# Fitting an antibody around a phenylalanine on a CPCC domain

A phenylalanine sits on a short strand of this target, a cysteine-rich CPCC domain-containing protein from Bacillota, with a serine on one side and a pair of aspartates on the other. The starting antibody Fv surrounded its ring with side chains from both VH and VL. Every structure and outcome here was computed, and none was measured.

Target sequence: MNSKVRCPVCGTEFKGGSFDDCPYCDWTYEFDDYTGMENDTDGVNPISLNQAKKLFSEGKNIWGDPLPPRK

Starting design: VH: QVQLVQSGAEVKKPGASVKVSCKASGYAHVPKVLHWVRQAPGQGLEYMGWINTYYGRTNYAQKFQGRVTMTRDTSISTVYMEVRRLRSDDTAVYYCATLGSGDDVWGQGTLVTVSS VL: DIVMTQSPSSLSASVGDRVTITCRASQNIHNDLHWYQHEPGKAPKLLIYAVDDLAGGVTSRFSGSGSGTDFTLTISTLQPEDFATYYCLQNYNNLFTFGGGTKVDIK

Predicted complex (target, then binder):
């Protein structure tokens, strides 16, 4: 039985696990819990979690591109 | 259209080092992580490690800790994998790849031959 | 590192046979298990992603199942083009490990 993970940036649930890209904002899943690591740039993504959340609040994915339509 | 292009075959003596390059082309964004995998003659696939192409964080499989160094030059969309203190059992084809999200891209492979 | 034990290491089968290959992980890896087909001289090809998701362009003769520590790749009706070595790959918790491989020979 496969389970879903939740993107820490946008909250989108998707089937996958470690190193899977969120289909909405393109964040690569790494952890369920980023407590104390929200500004770390030492992960698998090109920016920190807080940087990604700021872009998301502006309607953008982690690259600064407009978010795709929700399905 | 996207591809990973690796440097050419190498012949090395035991004790030397080898540095293989992998260039990502055709991507809108340089892949976040690139992986290295090798296959020695008559052997199975062996995972070596990964590098974050933006910040340079690495994670090496335990067998390769201390002998492998991965680096990147994001300005030219290229990563490098170096194996030091080569032995004859390091003879293998070395691949770089994107892994994850169900959509793999693999480099063409680089044969490294370590002749004693 | 997580150890993947793949069995059998080799098998011979006839065209039309149902083939089953297994991988066992040394710890729970949830759904972080993938299957690859590898022909000599070519790069590995992803067949099944995340236990049971068929990769793009892959024939539905291939299917995957399992959970936790025990996983299975099934080829429902073996074809001549399925002669290859098959590998499982796990990537739970940023650790990547291939199984030892299963060579499938066509009789």
């Amino acid at each position: 039985m496969n389970s879903k993970v939740r993107c820490p940036v946008c909250g989108t649930e998707f089937k996958g696990g470690s190193f899977d890209d969120c289909p909405y904002c393109d964040w690569t899943y790494e952890f369920d819990d980023y407590t104390g690591m929200e500004n770390d740039t030492d992960g698998v993504n090109p920016i920190s979690l807080n940087q990604a959340k700021k872009l998301f609040s502006e309607g953008k994915n982690i690259w600064g591109d407009p978010l795709p339509p929700r399905k | 259209q996207v591809q990973l292009v690796q440097s050419g075959a190498e012949v090395k003596k035991p004790g030397a080092s080898v540095k293989v390059s992998c260039k990502a082309s055709g991507y809108a964004h340089v892949p976040k992580v690139l992986h290295w995998v090798r296959q020695a003659p008559g052997q199975g696939l062996e995972y070596m490690g990964w590098i974050n192409t933006y910040y340079g964080r690495t994670n090496y499989a335990q067998k390769f800790q201390g002998r492998v160094t991965m680096t990147r030059d994001t300005s030219i969309s290229t990563v490098y994998m170096e194996v030091r203190r080569l032995r004859s059992d390091d003879t293998a084809v070395y691949y770089c790849a994107t892994l994850g999200s169900g959509d793999d891209v693999w480099g063409q492979g680089t044969l490294v031959t370590v002749s004693s | 590192d997580i150890v993947m034990t793949q069995s059998p290491s080799s098998l011979s089968a006839s065209v039309g046979d149902r083939v089953t290959i297994t991988c066992r992980a040394s710890q729970n890896i949830h759904n972080d298990l993938h299957w690859y087909q590898h022909e000599p001289g070519k790069a590995p090809k992803l067949l099944i992603y995340a236990v049971d998701d068929l990769a793009g362009g892959v024939t539905s003769r291939f299917s995957g199942s399992g959970s936790g520590t025990d996983f299975t790749l099934t080829i429902s009706t073996l074809q001549p083009e399925d002669f290859a070595t098959y590998y499982c790959l796990q990537n739970y918790n940023n650790l990547f490990t291939f199984g030892g491989g299963t060579k499938v020979d066509i009789k």

Numbering runs sequentially along each chain. Antibody residues carry VH or VL, and unlabelled residues belong to the target. Each variant was built on, and compared with, the best design so far, called the working design.

## Around F19 and W63

The first variant combined VH V30M and VH W50Y. The valine had grazed W63, while the tryptophan lay against F19 and V44. With both introduced, the model bound neither more tightly nor more weakly, so neither was kept. Methionine and tyrosine reproduced the old contacts, suggesting that a smaller aromatic ring can cover this patch.

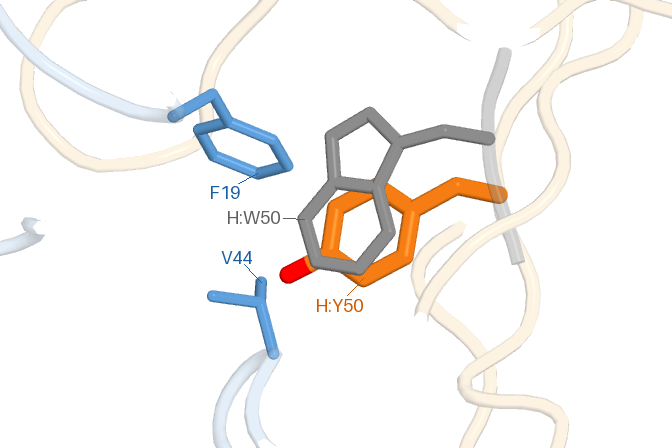
VH W50Y beside F19 and V44, with the old side chain gray, the new one orange and target residues blue. Here and below, any dashes link polar atoms that lie close in one sampled model; the discussion ignores those that don't recur across predictions.

Next came VH K32V, VH G100S, VL V51T and VL D53S. VH K32 had formed salt bridges with D21 and D26, hydrogen-bonded to T28 and touched P46 and W63. VL D53 had paired with K15, while the other positions made little or no contact. Predicted affinity was on par with the working design, which stayed. VH V32 packed on N45, P46 and W63, and the VL salt bridges to K15 disappeared. These charge pairs may have been worth little, as is common near solvent.

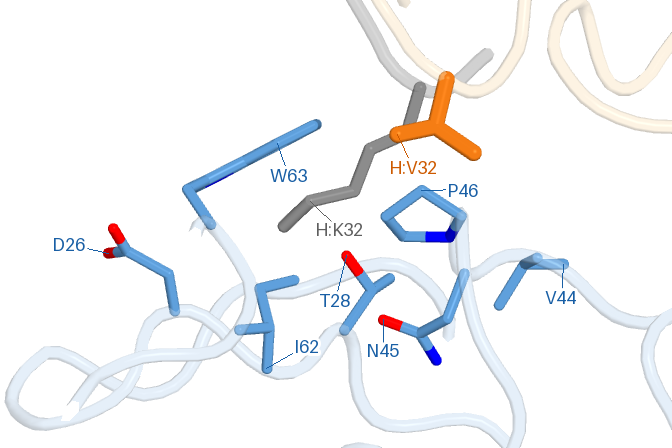
VH K32V near D26, T28, P46 and W63.

VH Y54I and VL D32E replaced a tyrosine resting on P46 and W63, and an aspartate that hydrogen-bonded to the S18 backbone near the like-charged D20. They produced much weaker predicted binding and were discarded. No reliable pose emerged, so contacts cannot explain the loss.

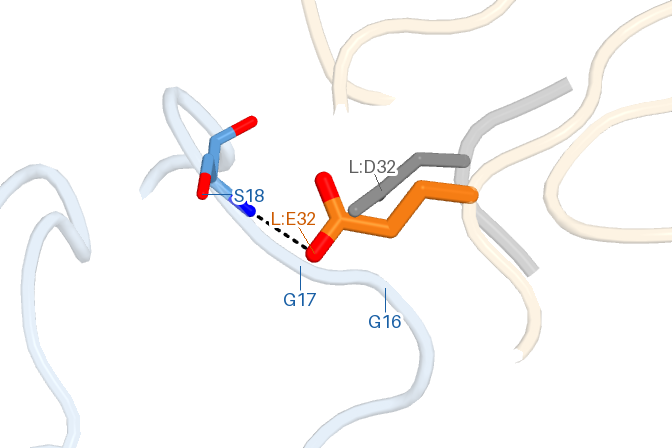
VL D32E with G16, G17 and S18.

VH H35S, at a histidine touching F19, was paired with VL D32N, at that same aspartate. Grafting them on loosened the modelled grip, and the pair was dropped. The asparagine hydrogen-bonded to the G17 backbone, but the serine made no steady contact. Losing part of the wall around F19 is a plausible cause.

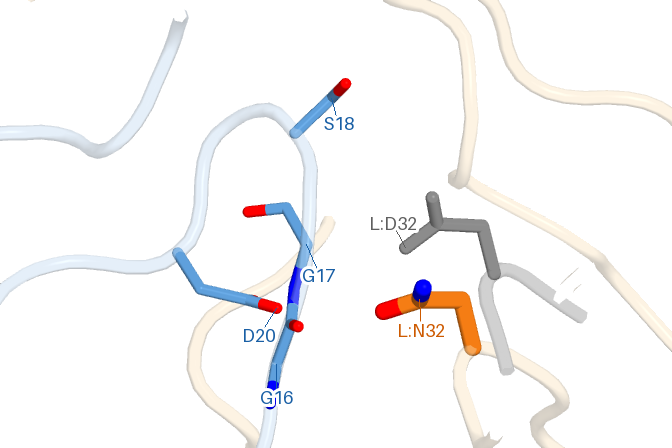
VL D32N near G17, S18 and D20.

## The edges of the site, from K15 to P46

The following variant carried VH H29G, VH Y55V, VL Y49I and VL D52F. In that order, the old residues had contacted W63 and D65, T41 and P46, D20, and K15. The set greatly weakened the predicted association and was abandoned. The model found no convincing pose, leaving the responsible mutation unknown.

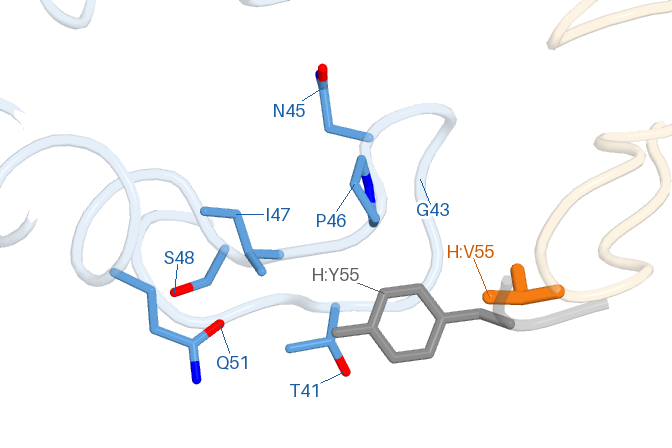
VH Y55V near T41, G43 and P46.

VL N31I changed an asparagine that brushed N2 and S3, and VL N94E changed one that touched F19 and hydrogen-bonded to E30. The pair was computed to benefit binding and became the working design. The isoleucine packed on S3 and K15, and the VL A50 backbone gained a hydrogen bond to K15. The glutamate still touched F19 but put a like charge near E30. Better packing by the isoleucine seems the likelier explanation, although it was never tested alone.

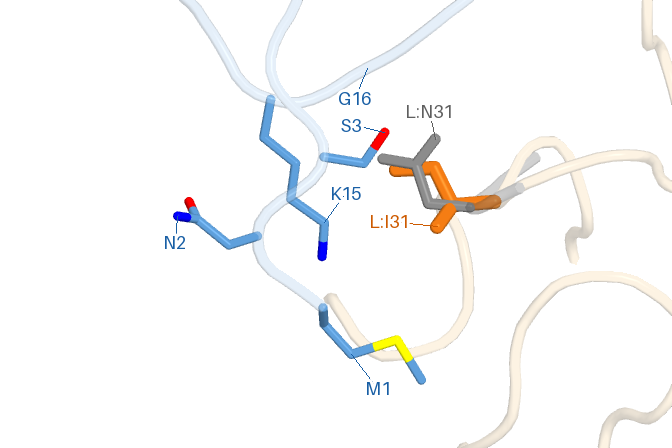
VL N31I beside S3 and K15.

VH Y54G and VL Y49W altered the tyrosine on P46 and W63 and the tyrosine hydrogen-bonded to D20. Once they were introduced, the antibody became a weaker binder in the model, so both were set aside. Glycine made no steady contact, tryptophan packed on K15 instead of D20, and neighbouring VH hydrogen bonds rearranged. Uncovering the hydrophobic P46 and W63 surface may have been costly.

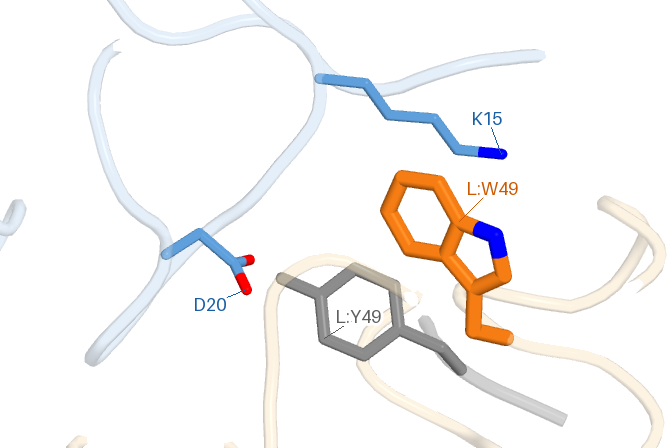
VL Y49W with K15 and D20.

## The aspartate pair and the V44 loop

VH K32P, VH Y55S, VH G100K and VL H30R arrived together. The lysine had held D21 and D26, and the tyrosine had covered T41, P46 and I47. The glycine had only skimmed F19 and D20, and the histidine had no steady partner. In silico, affinity improved, and all four were carried forward. Proline kept contact with P46 and W63, serine grazed T41 and D42, and arginine hydrogen-bonded to the G16 backbone. VH K100 took over the salt bridge to D21, perhaps from a better position, though no single mutation can claim the gain.

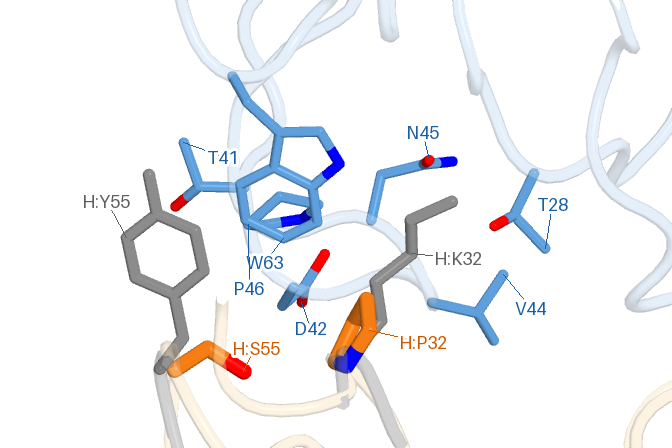
VH K32P and VH Y55S near T41, D42, P46 and W63.

VH N52A removed an asparagine hydrogen-bonded to the G43 and N45 backbones, while VL D32N revisited the aspartate near D20. The result was tighter predicted binding, and both joined the working design. Alanine packed on V44, and the new asparagine hydrogen-bonded to the G16 backbone. VH S55 bonded to the G43 backbone and VH R57 paired with E30, although VH P32 slipped off P46 and W63. Relieving repulsion near D20 may have helped, which would point to VH H35S as the liability in the earlier pairing.

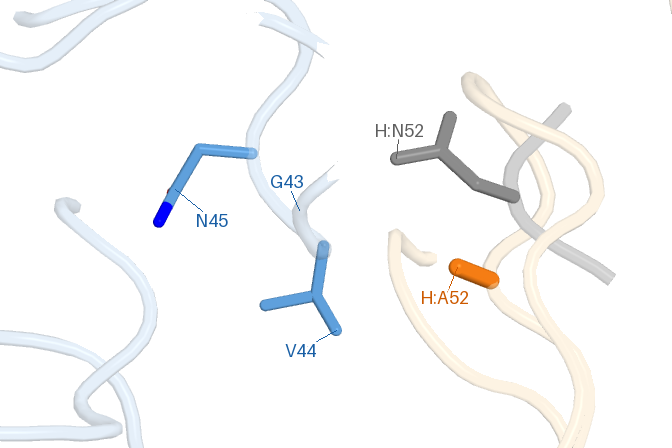
VH N52A beside G43, V44 and N45.

VH P32I and VH S55G changed a proline now only brushing T28 and V44, and the serine contacting D42 and G43. Grafting them on left the computed grip about the same, and they were not adopted. Isoleucine packed on T28, V44, P46 and W63, while glycine lost the serine's contacts. Either the effects cancelled or neither mattered much.

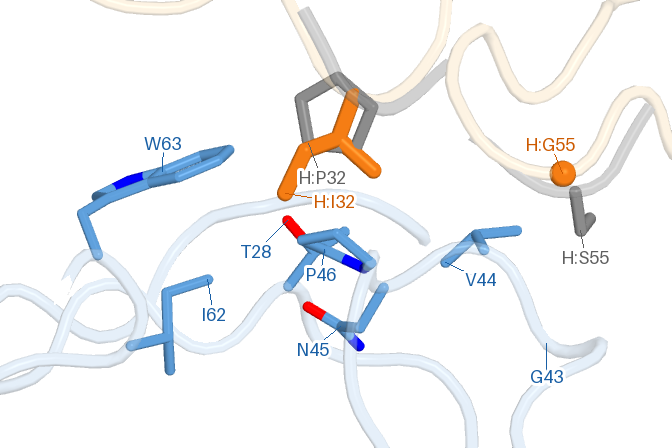
VH P32I and VH S55G near T28, G43, V44, P46 and W63.

## The walls around F19

VH V33N and VL E94F replaced a valine packed on F19 and V44, and the glutamate against F19 and E30. They sharply weakened the modelled association and were rejected. Asparagine still touched F19 and hydrogen-bonded to the V44 backbone, while phenylalanine packed on S18, F19 and E30. VH Y54 lost W63, and VH R57 lost E30. A polar group in a hydrophobic spot, a bulky ring nearby, or both could be responsible.

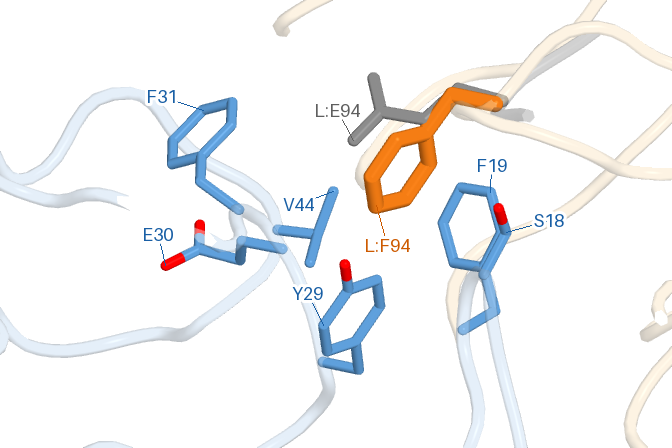
VL E94F beside S18, F19 and E30.

VH V33K changed that valine again, alongside VH K100H at the lysine paired with D21. The combination was predicted to be strongly detrimental and was not kept. The new lysine reached D21 and the F19 backbone but left V44, and histidine made only glancing contacts. VL lost hydrogen bonds to G16 and S18. A replacement salt bridge evidently did not compensate, perhaps because this position needs a compact nonpolar side chain.

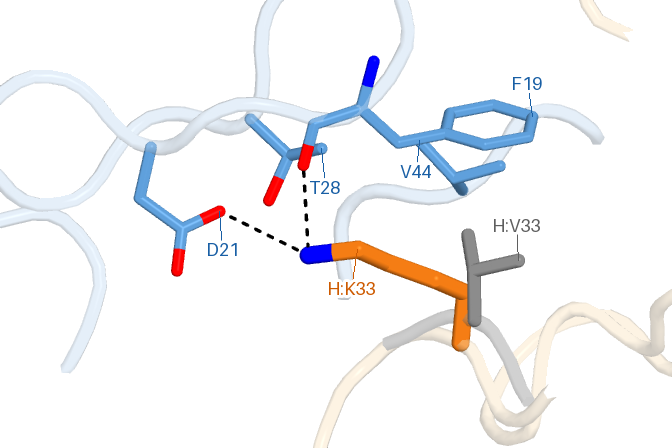
VH V33K with F19, D21, T28 and V44.

VH S101G and VL F96W changed a serine that bonded to D20 through both side chain and backbone, and a phenylalanine lying on S18 and F19. With these in place, the antibody became a weaker predicted binder, and the working design stood. Glycine kept only the backbone bond, and tryptophan made no steady contact. VL N32 and VL N91 lost contacts along G16 to S18, hinting that the larger ring disturbed the fit.

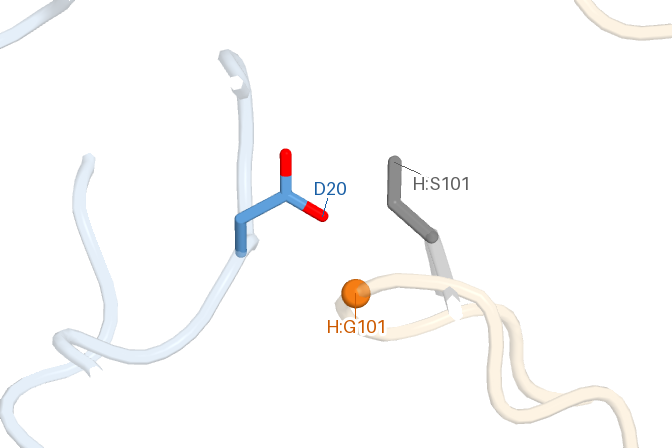
VH S101G beside D20.

VH R57L removed the arginine paired with E30, while VL F96L shrank the ring on S18 and F19. Computed affinity matched the working design, so neither was retained. VH L57 packed on G43, and VL L96 had no steady partner. Both the salt bridge and the ring's contacts therefore looked dispensable.

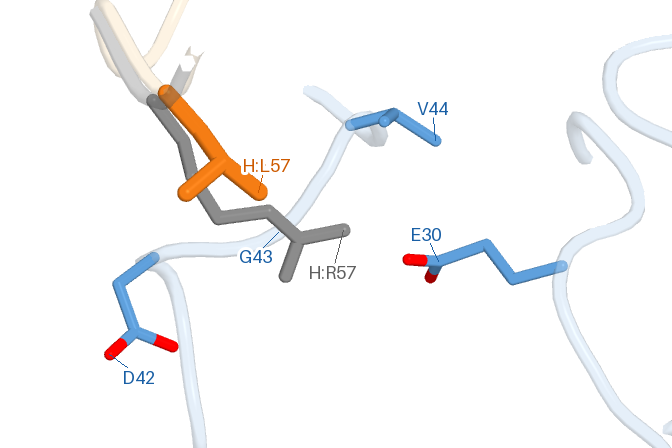
VH R57L near E30, D42 and G43.

## The stretch from G16 to D20

The next set was VH S55D, VH S101F, VL I31T and VL N91G. The serines had bonded to G43 and D20 respectively, and the isoleucine had packed on S3 and K15. The asparagine had touched G17 and hydrogen-bonded to S18 and D20. This produced far weaker modelled binding and was discarded. Aspartate sat against the acidic D42, phenylalanine only grazed D20, threonine held S3 but not K15, and glycine hardly reached S18. Dismantling the VL N91 network is one likely cause among several.

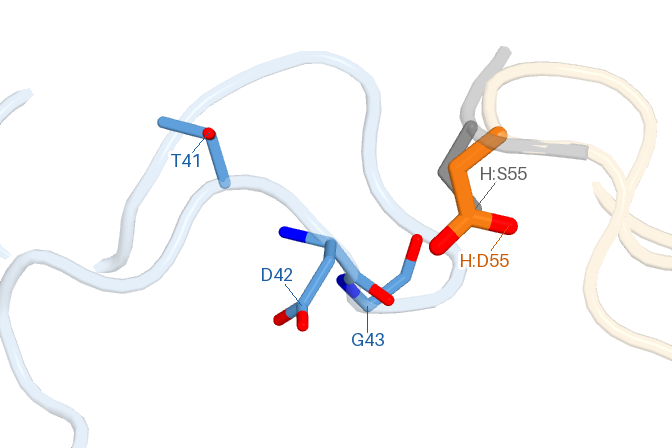
VH S55D near T41, D42 and G43.

VL N93Q and VL E94P altered an asparagine whose backbone bonded to S18, and the glutamate beside F19 and E30. Grafting them on left the predicted grip essentially unchanged, and they were passed over. Glutamine only brushed S18, while proline kept the F19 contact. The glutamate's charge thus seemed unnecessary.

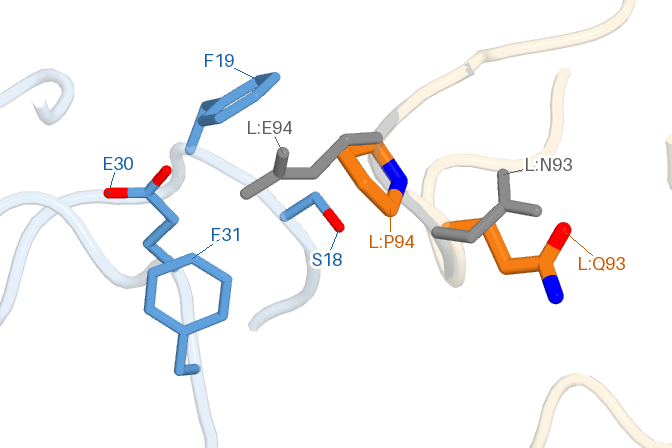
VL E94P and VL N93Q near S18, F19 and E30.

VH S101I and VL N93D returned to the serine on D20 and the asparagine on S18. They did not appreciably alter the computed association and were not carried forward. Isoleucine packed on D20 and kept the backbone hydrogen bond, while aspartate only skimmed S18. The serine's hydroxyl was apparently replaceable.

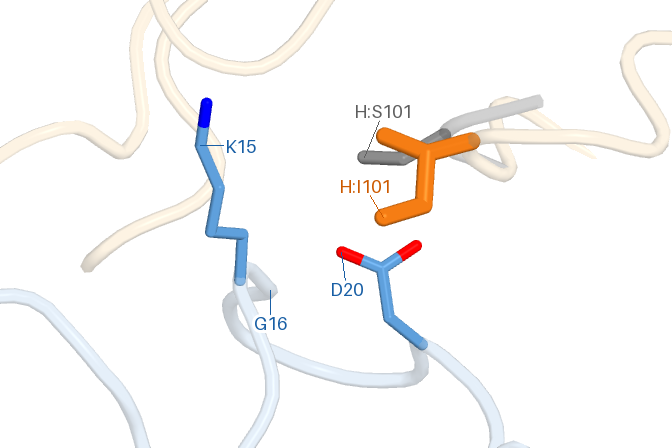
VH S101I with K15, G16 and D20.

VH Y54W and VL F96W enlarged the ring on P46 and W63 and the ring on S18 and F19. The pair was predicted to be detrimental and was dropped. VH W54 kept the tyrosine's contacts, but VL W96 again had no steady partner, and VL contacts with G16 and G17 again vanished. That repetition casts suspicion on VL F96W, without isolating it.

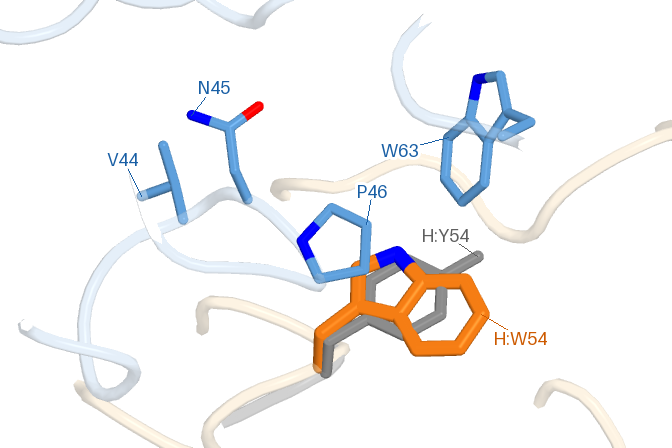
VH Y54W beside P46 and W63.

## What this target wants

The best design carried VH K32P, N52A, Y55S and G100K, with VL H30R, N31I, D32N and N94E. Its modelled interface was confident, and it was predicted to bind far better than the start.

Final design: VH: QVQLVQSGAEVKKPGASVKVSCKASGYAHVPPVLHWVRQAPGQGLEYMGWIATYSGRTNYAQKFQGRVTMTRDTSISTVYMEVRRLRSDDTAVYYCATLKSGDDVWGQGTLVTVSS VL: DIVMTQSPSSLSASVGDRVTITCRASQNIRINLHWYQHEPGKAPKLLIYAVDDLAGGVTSRFSGSGSGTDFTLTISTLQPEDFATYYCLQNYNELFTFGGGTKVDIK

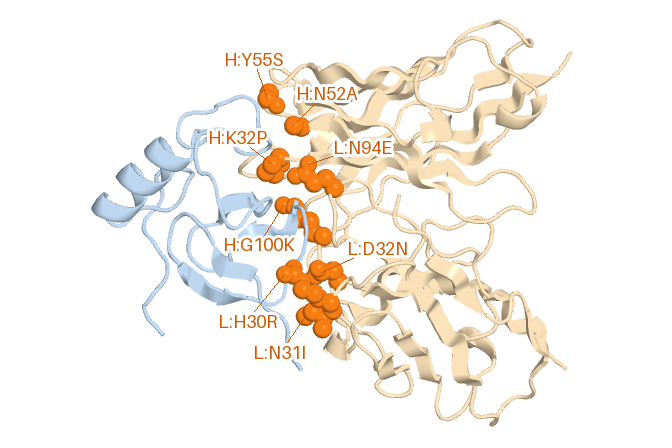
The whole final complex, with the target pale blue, the binder pale orange and side chains that differ from the start as orange spheres.

Because mutations came in groups, preferences at single positions are inferences. The predictions favor close packing around F19 and V44, using a compact nonpolar residue at VH 33, histidine at VH 35, an aromatic at VH 50 and alanine at VH 52. They also favor keeping VH Y54 over P46 and W63.

Along G16 to D21, they favor neutral hydrogen-bonding side chains at VL 32 and VL 91, a backbone bond from VH 101 to D20, and lysine at VH 100 facing D21. Nearby, isoleucine at VL 31 suits S3 and K15. VH 32, VH 57 and VL 93 look more forgiving.

The predictions argue against polar or charged residues at VH 33, stripping the side chains from VH 35, VH 54 or VL 91, and tryptophan at VL 96. Acidic residues facing D20 or D42 also look best avoided.